Biochemist: The target is a VapC9 PIN-like domain-containing protein from Archaea: MQKVLVDTCGWVAIVEAGLHLDQELSNLVGTFELVLLKSVEEELQEIQAQRAGTLLLDLLEKKSIQGEPPADAGNHTDDHLLALAKENSWPVITVDTGLKQRLVETGCQVIEVAQRRRLRMLK

The starting antibody Fv, with heavy chain (HC) and light chain (LC) each numbered sequentially, is: VH: EVQLVESGGGLVQPGGSLRLSCAASGFTFNVIQMHWVRQAPGKGLEWVSAIFLLSGATYYADSVKGRFTISRDNSKNTLYLQMNSLRAEDTAVYYCARIVVGSWLSFIGFDVWGQGTLVTVSS VL: DIQMTQSPSSLSASVGDRVTITCQASQDISDDLNWYQQKPGKAPKLLIYDADNLHTGVPSRFSGSGSGTDFTFTISSLQPEDIATYYCQQDDYIPWTFGQGTKVEIK

A model of the two together, with the target as the first chain:
């Protein structure tokens, strides 16, 4: 079972694209389980409250386990995601250009939402 | 009750400009995209443009790219289509329509449309 | 871009007849296909989403089926109020695209 980290912007992109998450992600990595950081969950809750829209957070919780960043990973969500991805070799779902570049430079796998209702693995 | 009402259509000369508005009322929290779709007289439906409400990302049909701009007013429930460099082939009824996301990451299609506003581009 | 091809372009049938319209996508769109009804002078009305789900309030004589590239829309018993043009539309790939429409008339 492949663990897959999810970034805040990655989940937003999944929801807005209405993509077939189970089909798309299992085509890339096989059987999977999302890893949800508390900081990502809090960011998503704030976005939902500010924009009066739904982010389907109950679905995200059903498909996720909670992840804990390493104690020395700093305070920023991007640093937490990078640390866990590097330590565990887990791919990260994100569309943030800065985080994608950092992940690739570190040798971590990146999954992004394409302009279509599809996921793709970078490189 | 959910309603979409277009306005701003009219007669305009080639090369001219026009701004369409779509006023929305009765929105539910699961609306994630707004679209413009047009129909030339006696012809079929043609997708024109979309805006993703959470990210603000915009998309355009090739036939209008560079000439049309979709936008929305965050303080109002109003969608806009700025149309510049108008051509005779832009003559159509312009509809606004919404996309909602279901609880299983599915679209329900364009479930609500406005009544349409006619744009005529003629010398 | 995904081309959507409907067949036939038009048809005439009697009240009570079974009507079948097909829609073919130029590439696999899973079940991401919707069907709309448009009466003259009116906005389109959603009938079916995700190939086979009947939208709320739509009569049960309307149905859809298919996945991948080949889709079918059926009116089990044509009624006078079903005179309209019917469109398929894919929502899997941007730009979203419509079929050219099928005009349904009563004999």
């Amino acid at each position: 079972m492949q663990k897959v980290l999810v970034d805040t912007c990655g989940w937003v992109a999944i929801v807005e694209a209405g993509l077939h998450l189970d089909q798309e992600l299992s085509n890339l990595v096989g059987t999977f389980e999302l890893v949800l950081l508390k900081s990502v969950e809090e960011e998503l809750q704030e976005i939902q409250a500010q924009r009066a829209g739904t982010l389907l957070l109950d679905l995200l919780e059903k498909k996720s386990i909670q992840g804990e960043p390493p104690a020395d990973a700093g305070n920023h969500t991007d640093d937490h995601l990078l640390a866990l991805a590097k330590e565990n070799s887990w791919p990260v779902i994100t569309v943030d250009t800065g985080l994608k570049q950092r992940l690739v430079e570190t040798g971590c796998q990146v999954i992004e939402v394409a302009q279509r209702r599809r996921l793709r693995m970078l490189k | 009750e959910v309603q979409l009402v277009e306005s701003g259509g009219g007669l305009v000369q080639p090369g001219g400009s026009l701004r369409l508005s779509c006023a929305a009322s009765g929105f539910t929290f699961n609306v994630i995209q707004m679209h413009w779709v047009r129909q030339a007289p006696g012809k079929g439906l043609e997708w024109v443009s979309a805006i993703f409400l959470l990210s603000g990302a915009t998309y355009y049909a090739d036939s209008v790219k560079g000439r049309f701009t979709i936008s929305r007013d965050n303080s109002k429930n109003t969608l806009y289509l700025q149309m510049n460099s108008l051509r005779a082939e832009d003559t159509a009824v312009y509809y606004c329509a919404r996309i909602v996301v279901g609880s299983w990451l599915s679209f329900i299609g364009f479930d609500v449309w406005g009544q349409g506003t006619l744009v005529t581009v003629s010398s | 871009d995904i081309q959507m091809t409907q067949s036939p372009s038009s048809l005439s049938a009697s009240v009570g007849d079974r009507v079948t319209i097909t829609c073919q996508a130029s590439q696999d769109i899973s079940d991401d296909l919707n069907w709309y009804q448009q009466k003259p002078g009116k906005a389109p009305k959603l009938l079916i989403y995700d190939a086979d789900n009947l939208h709320t309030g739509v009569p049960s004589r309307f149905s859809g089926s298919g996945s991948g590239t080949d889709f079918t829309f059926t009116i089990s018993s044509l009624q006078p109020e079903d005179i309209a043009t019917y469109y398929c539309q894919q929502d899997d790939y941007i730009p979203w695209t419509f079929g050219q429409g099928t005009k349904v008339e009563i004999k």

Structural biologist: All structures and binding effects here are computed rather than measured.

Biochemist: What happens with HC glycine 56 to serine?

Structural biologist: Gly56, in CDR-H2, has no steady target contact. The modelled interaction gets much weaker, and the antibody cannot be placed with confidence. Contacts offer no explanation, though the loop may need backbone angles that glycine adopts most easily.

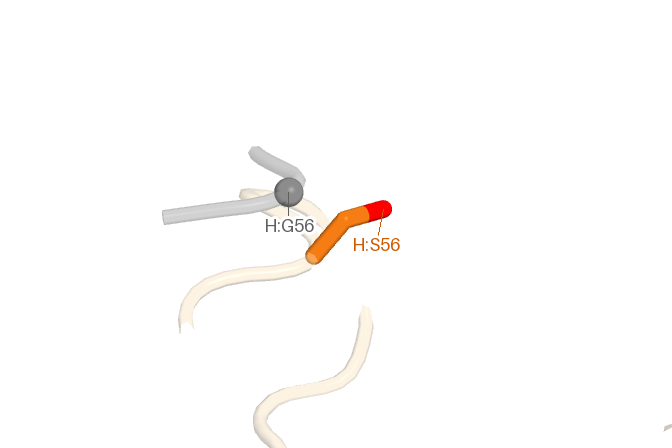
HC glycine 56 to serine, with no target residue close enough to draw; close-ups show old side chains gray, new ones orange and target residues blue. Only one of the repeated predictions is pictured each time, with dashes for its possible hydrogen bonds; the text goes by what most predictions agree on, which may be fewer bonds.

Biochemist: And LC aspartate 91 to leucine?

Structural biologist: Asp91, in CDR-L3, salt-bridges the target's Arg117 and hydrogen-bonds to it through its own backbone. Predicted binding is about unchanged, so aspartate stays. Leucine keeps only the backbone bond, but LC Trp96 now packs against Arg117, perhaps compensating.

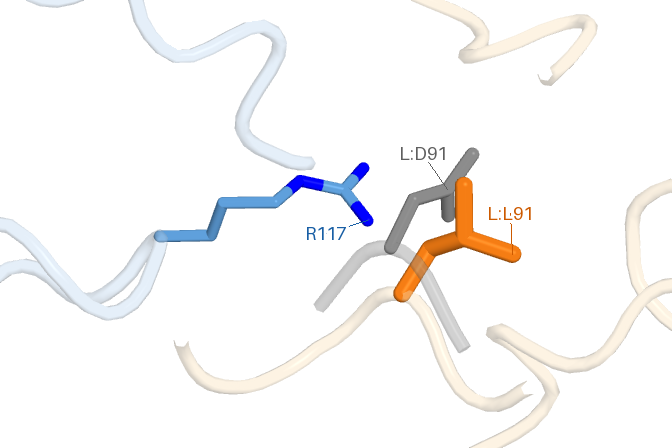
LC aspartate 91 to leucine, with target Arg117.

Biochemist: What about HC asparagine 30 to phenylalanine?

Structural biologist: Asn30, in CDR-H1, grazes the target's Thr54. The replacement is expected to hurt. The ring settles against Thr54 while HC Phe29 loses its packing there and HC Leu54 leaves the target's Leu55, so the bulk seems to displace useful contacts.

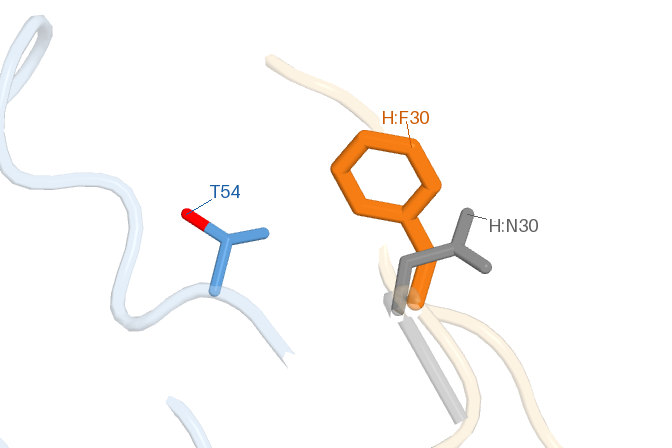
HC asparagine 30 to phenylalanine, with target Thr54.

Biochemist: How does LC aspartate 32 to tyrosine fare?

Structural biologist: Asp32, in CDR-L1, hydrogen-bonds and packs with the target's His20 and salt-bridges its Arg117. The modelled interaction gets stronger, and this becomes the parent sequence. Tyrosine lies against the target's His20, Arg117 and Arg118 and hydrogen-bonds to the backbone of His20 and Arg117, while LC Asp31 and Asp50 gain bonds to His20. Broader coverage probably outweighs the lost charge pair.

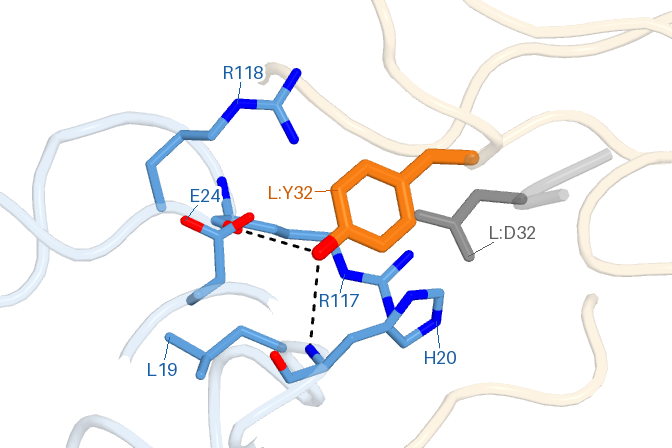
LC aspartate 32 to tyrosine, with target His20, Arg117 and Arg118.

Biochemist: And HC phenylalanine 107 to tyrosine?

Structural biologist: Phe107, in CDR-H3, rests against the target's Glu16, Ala17, Gly18 and Arg117. This is expected to help, and joins the parent sequence. The ring keeps most of its packing and adds hydrogen bonds to the backbone of Glu16 and Ala17. The hydroxyl probably anchors it, although HC Gln33 and LC Asp50 lose their bonds to the target.

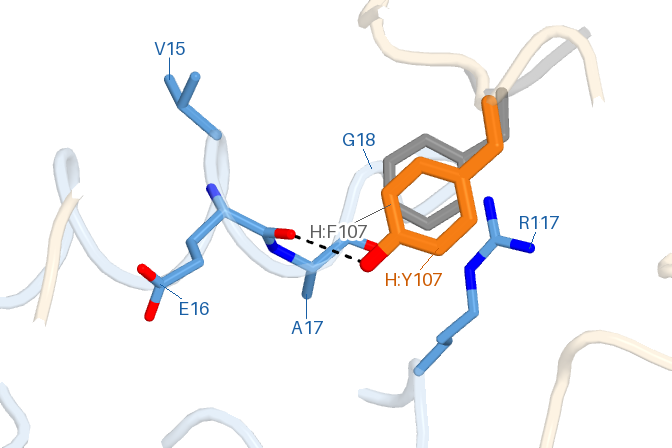
HC phenylalanine 107 to tyrosine, with target Glu16, Ala17, Gly18 and Arg117.

Biochemist: What does HC isoleucine 32 to arginine do?

Structural biologist: Ile32, in CDR-H1, only brushes the target's Val15 and Glu16. With arginine, the modelled interaction is far weaker. It packs against the target's Val15 and Thr54 and bonds to the Thr54 backbone, so contacts alone don't explain this. Partly burying a charge beside a nonpolar patch may be costly.

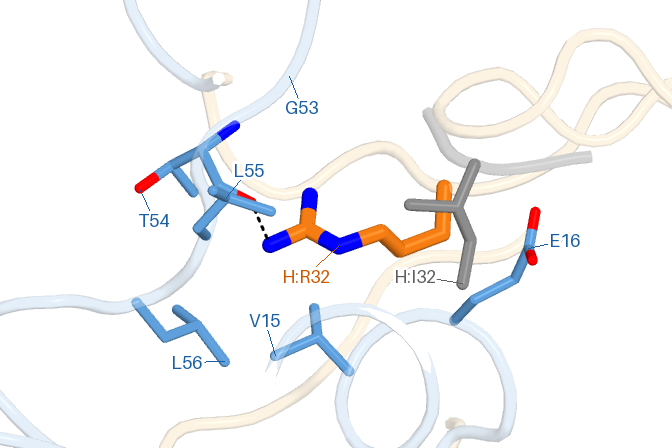
HC isoleucine 32 to arginine, with target Val15, Glu16 and Thr54.

Biochemist: What about LC serine 30 to lysine with LC aspartate 31 to threonine?

Structural biologist: In CDR-L1, Ser30 skims the target's Gln23 and Arg118, and Asp31 hydrogen-bonds to its His20. The pair leaves predicted binding about level and isn't kept. Lysine salt-bridges the target's Glu24 but sits near the like-charged Arg118, while threonine loses the His20 bond. Gains and losses may cancel.

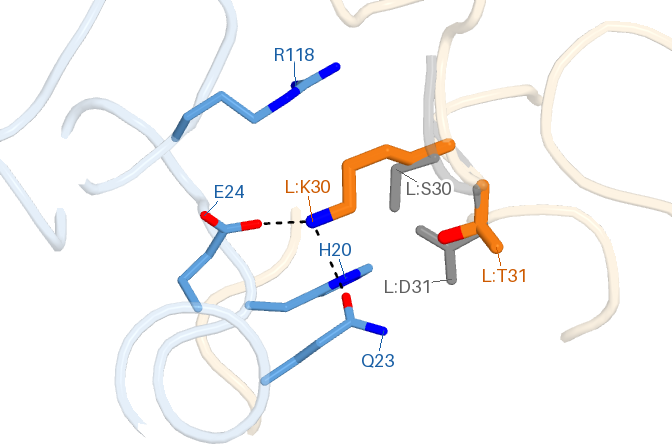
LC serine 30 to lysine and aspartate 31 to threonine, with target His20, Glu24 and Arg118.

Biochemist: And LC serine 30 to asparagine with LC tyrosine 93 to aspartate?

Structural biologist: Ser30 has those same faint contacts, and Tyr93, in CDR-L3, lies against the target's Arg116. The modelled interaction strengthens, so both enter the parent sequence. Asparagine remains peripheral and aspartate still packs against Arg116, leaving the gain unexplained by contacts. Negative charge may suit the target's run of arginines, but neither replacement can be credited alone.

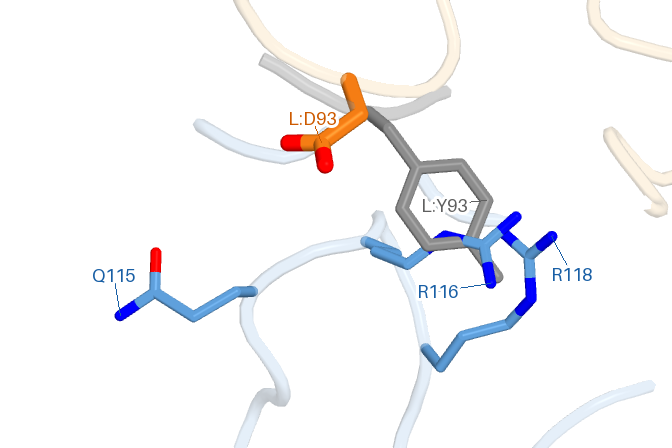
LC tyrosine 93 to aspartate, with target Arg116 and Arg118.

Biochemist: How about HC phenylalanine 29 to tryptophan?

Structural biologist: Phe29, in CDR-H1, covers the target's Gln48, Ala52, Gly53 and Thr54, with a backbone-to-backbone hydrogen bond to Thr54. The replacement is expected to make little difference, and phenylalanine stays. Tryptophan keeps only the packing and bond with Thr54, suggesting these matter most.

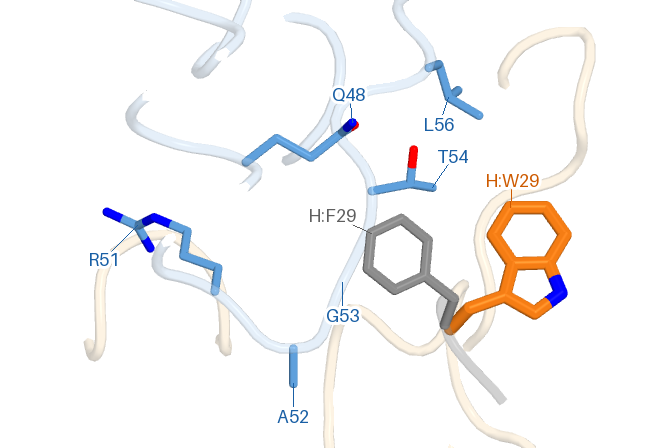
HC phenylalanine 29 to tryptophan, with target Gln48, Ala52, Gly53 and Thr54.

Biochemist: What comes of HC isoleucine 32 to valine with HC isoleucine 99 to leucine?

Structural biologist: Ile32 brushes the target's Val15 and Glu16, while Ile99, in CDR-H3, has no steady contact. Together the replacements are expected to hurt. Neither new residue touches the target steadily, and HC Phe29 loses some packing and its bond to the target's Thr54. One or both isoleucines may support the loops' shape.

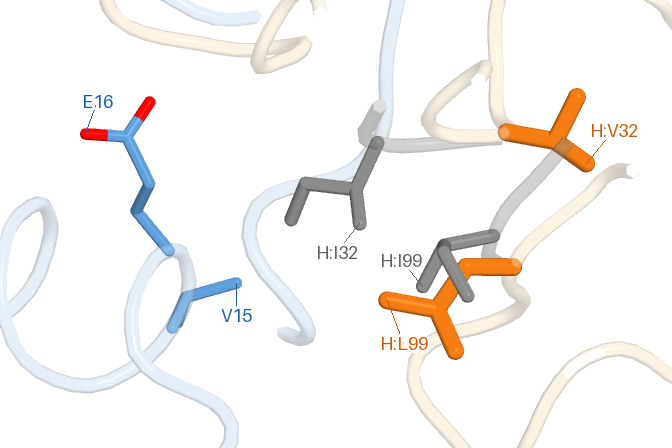
HC isoleucine 32 to valine and isoleucine 99 to leucine, with target Val15 and Glu16.

Biochemist: And HC phenylalanine 29 to serine with HC tyrosine 107 to serine?

Structural biologist: Phe29 covers the target's Gln48 and Ala52 to Thr54; Tyr107 bonds to its Glu16 and Ala17 backbone and packs as far as Arg117. The modelled interaction weakens. Ser29 keeps the Thr54 bond but packs only against Gly53, and Ser107 hydrogen-bonds to the target's Gly18 and Arg117. These bonds apparently cannot replace the lost aromatic surface, though either site could be responsible.

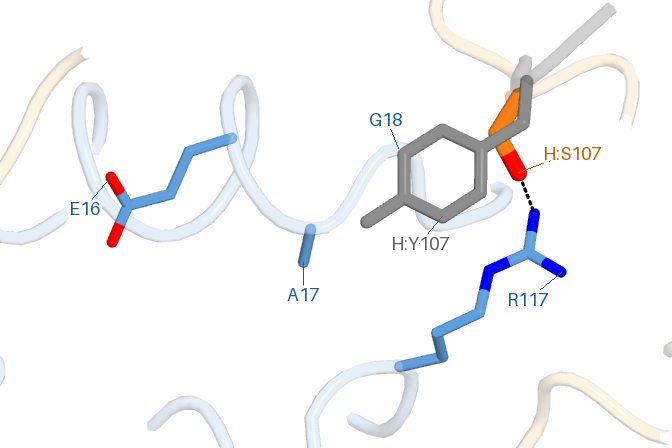
HC tyrosine 107 to serine, with target Glu16, Ala17, Gly18 and Arg117.

Biochemist: What about HC serine 103 to glutamate with LC isoleucine 29 to serine?

Structural biologist: Ser103, in CDR-H3, grazes the target's Leu56 and Leu59, and Ile29, in CDR-L1, its Arg118. This design is expected to hurt binding. Both new residues stay marginal, while HC Leu53 loses its bond to the target's Arg51. A charge beside leucines could be unfavorable, or CDR-L1 may miss its hydrophobic support.

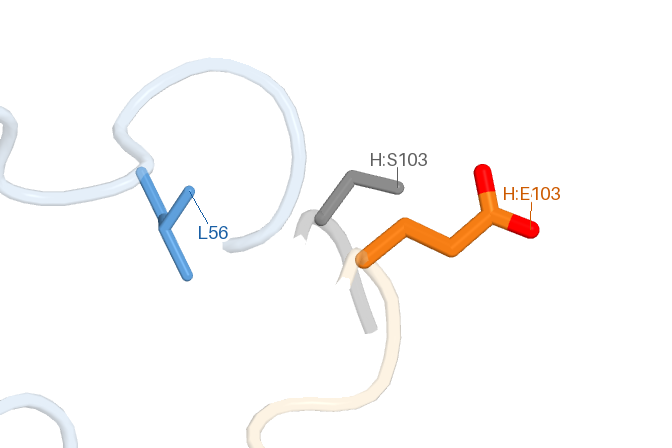
HC serine 103 to glutamate, with target Leu56.

Biochemist: And HC phenylalanine 29 to methionine with LC tyrosine 32 to glycine?

Structural biologist: Phe29 packs around the target's Thr54, and Tyr32 against its His20 and Arg117, with a bond to the His20 backbone. The result is a weaker modelled interaction. Methionine retains only the backbone bond to Thr54, glycine hardly reaches Arg117, and LC Asp31 lets go of His20. Lost ring packing is the likely cause, at either site or both.

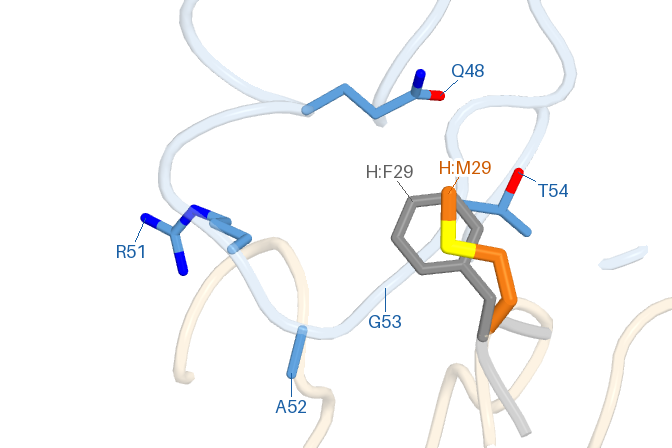
HC phenylalanine 29 to methionine, with target Gln48, Ala52, Gly53 and Thr54.

Biochemist: What happens with HC phenylalanine 52 to tyrosine and LC aspartate 91 to serine?

Structural biologist: Phe52, in CDR-H2, rests against the target's Glu16, and Asp91 holds its Arg117 by salt bridge and backbone bond. The pair is expected to hurt badly. Tyrosine still packs against Glu16, and serine offers Arg117 only a hydrogen bond. Since leucine gives up that salt bridge at no clear cost, its loss alone is a doubtful explanation. The new hydroxyl at HC 52 may fit poorly, but the effects can't be separated.

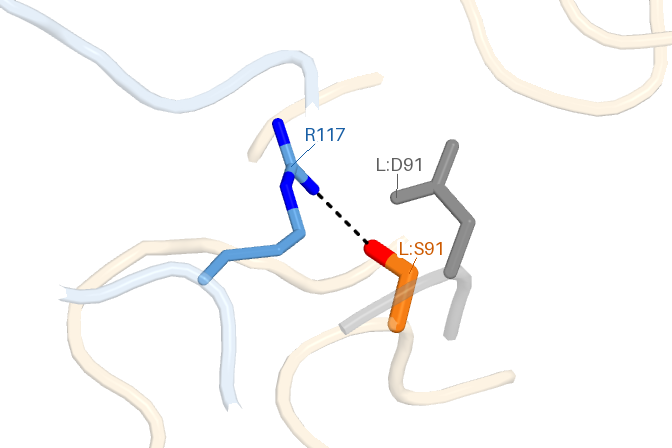
LC aspartate 91 to serine, with target Arg117.

Biochemist: How does HC leucine 53 to valine fare?

Structural biologist: Leu53, in CDR-H2, hydrogen-bonds through its backbone to the target's Arg51. The modelled interaction gets much weaker. Valine loses that bond and just brushes the target's Glu16, while HC Phe29 loses its bond to Thr54. Branching close to the backbone may distort this loop and its neighbor.

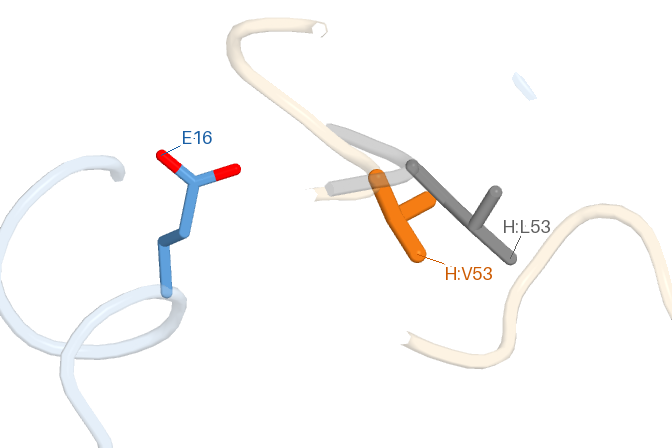
HC leucine 53 to valine, with target Glu16.

Biochemist: And HC leucine 105 to isoleucine?

Structural biologist: Leu105, in CDR-H3, nestles among the target's Ile14, Val15, Gly18, Leu21, Leu56 and Leu59. Predicted binding hardly changes, so leucine stays. Isoleucine trades the target's Val15 for Trp11, suggesting this hydrophobic patch accepts either shape.

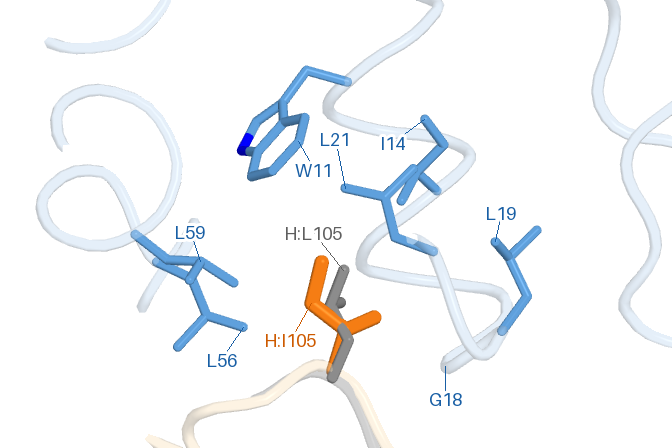
HC leucine 105 to isoleucine, with target Trp11, Ile14, Leu21, Leu56 and Leu59.

Biochemist: Which design is best overall?

Structural biologist: It combines HC phenylalanine 107 to tyrosine with LC serine 30 to asparagine, aspartate 32 to tyrosine and tyrosine 93 to aspartate. Its modelled interaction is far stronger than the starting one, and the interface is confidently predicted. The sequence is: VH: EVQLVESGGGLVQPGGSLRLSCAASGFTFNVIQMHWVRQAPGKGLEWVSAIFLLSGATYYADSVKGRFTISRDNSKNTLYLQMNSLRAEDTAVYYCARIVVGSWLSYIGFDVWGQGTLVTVSS VL: DIQMTQSPSSLSASVGDRVTITCQASQDINDYLNWYQQKPGKAPKLLIYDADNLHTGVPSRFSGSGSGTDFTFTISSLQPEDIATYYCQQDDDIPWTFGQGTKVEIK

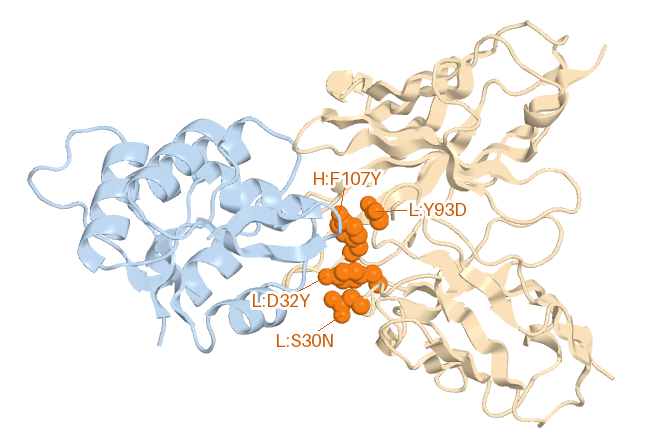
The whole final complex, with the target pale blue, the binder pale orange and side chains that differ from the start as orange spheres.

Biochemist: So what does this target want from a binder?

Structural biologist: The predictions favor tyrosines at HC 107 and LC 32, where they both pack and hydrogen-bond to the target's backbone, around Glu16 to His20. They also favor an aromatic at HC 29 against the target's Thr54, and leucine or isoleucine at HC 105 in the hydrophobic patch, flanked by HC Val101 and Trp104. HC Leu53, Leu54 and Ser55 hold the target's Arg51 and Glu16, largely through backbone bonds. LC aspartates 91 to 93 face the target's Arg116 to Arg118, although the charge at 91 appears dispensable.

The predictions argue against disturbing HC Leu53 or Gly56, placing phenylalanine at HC 30 or arginine at HC 32, and stripping the interface rings in pairs. Residues with little target contact can still matter greatly in these models, and a new contact need not mean stronger predicted binding.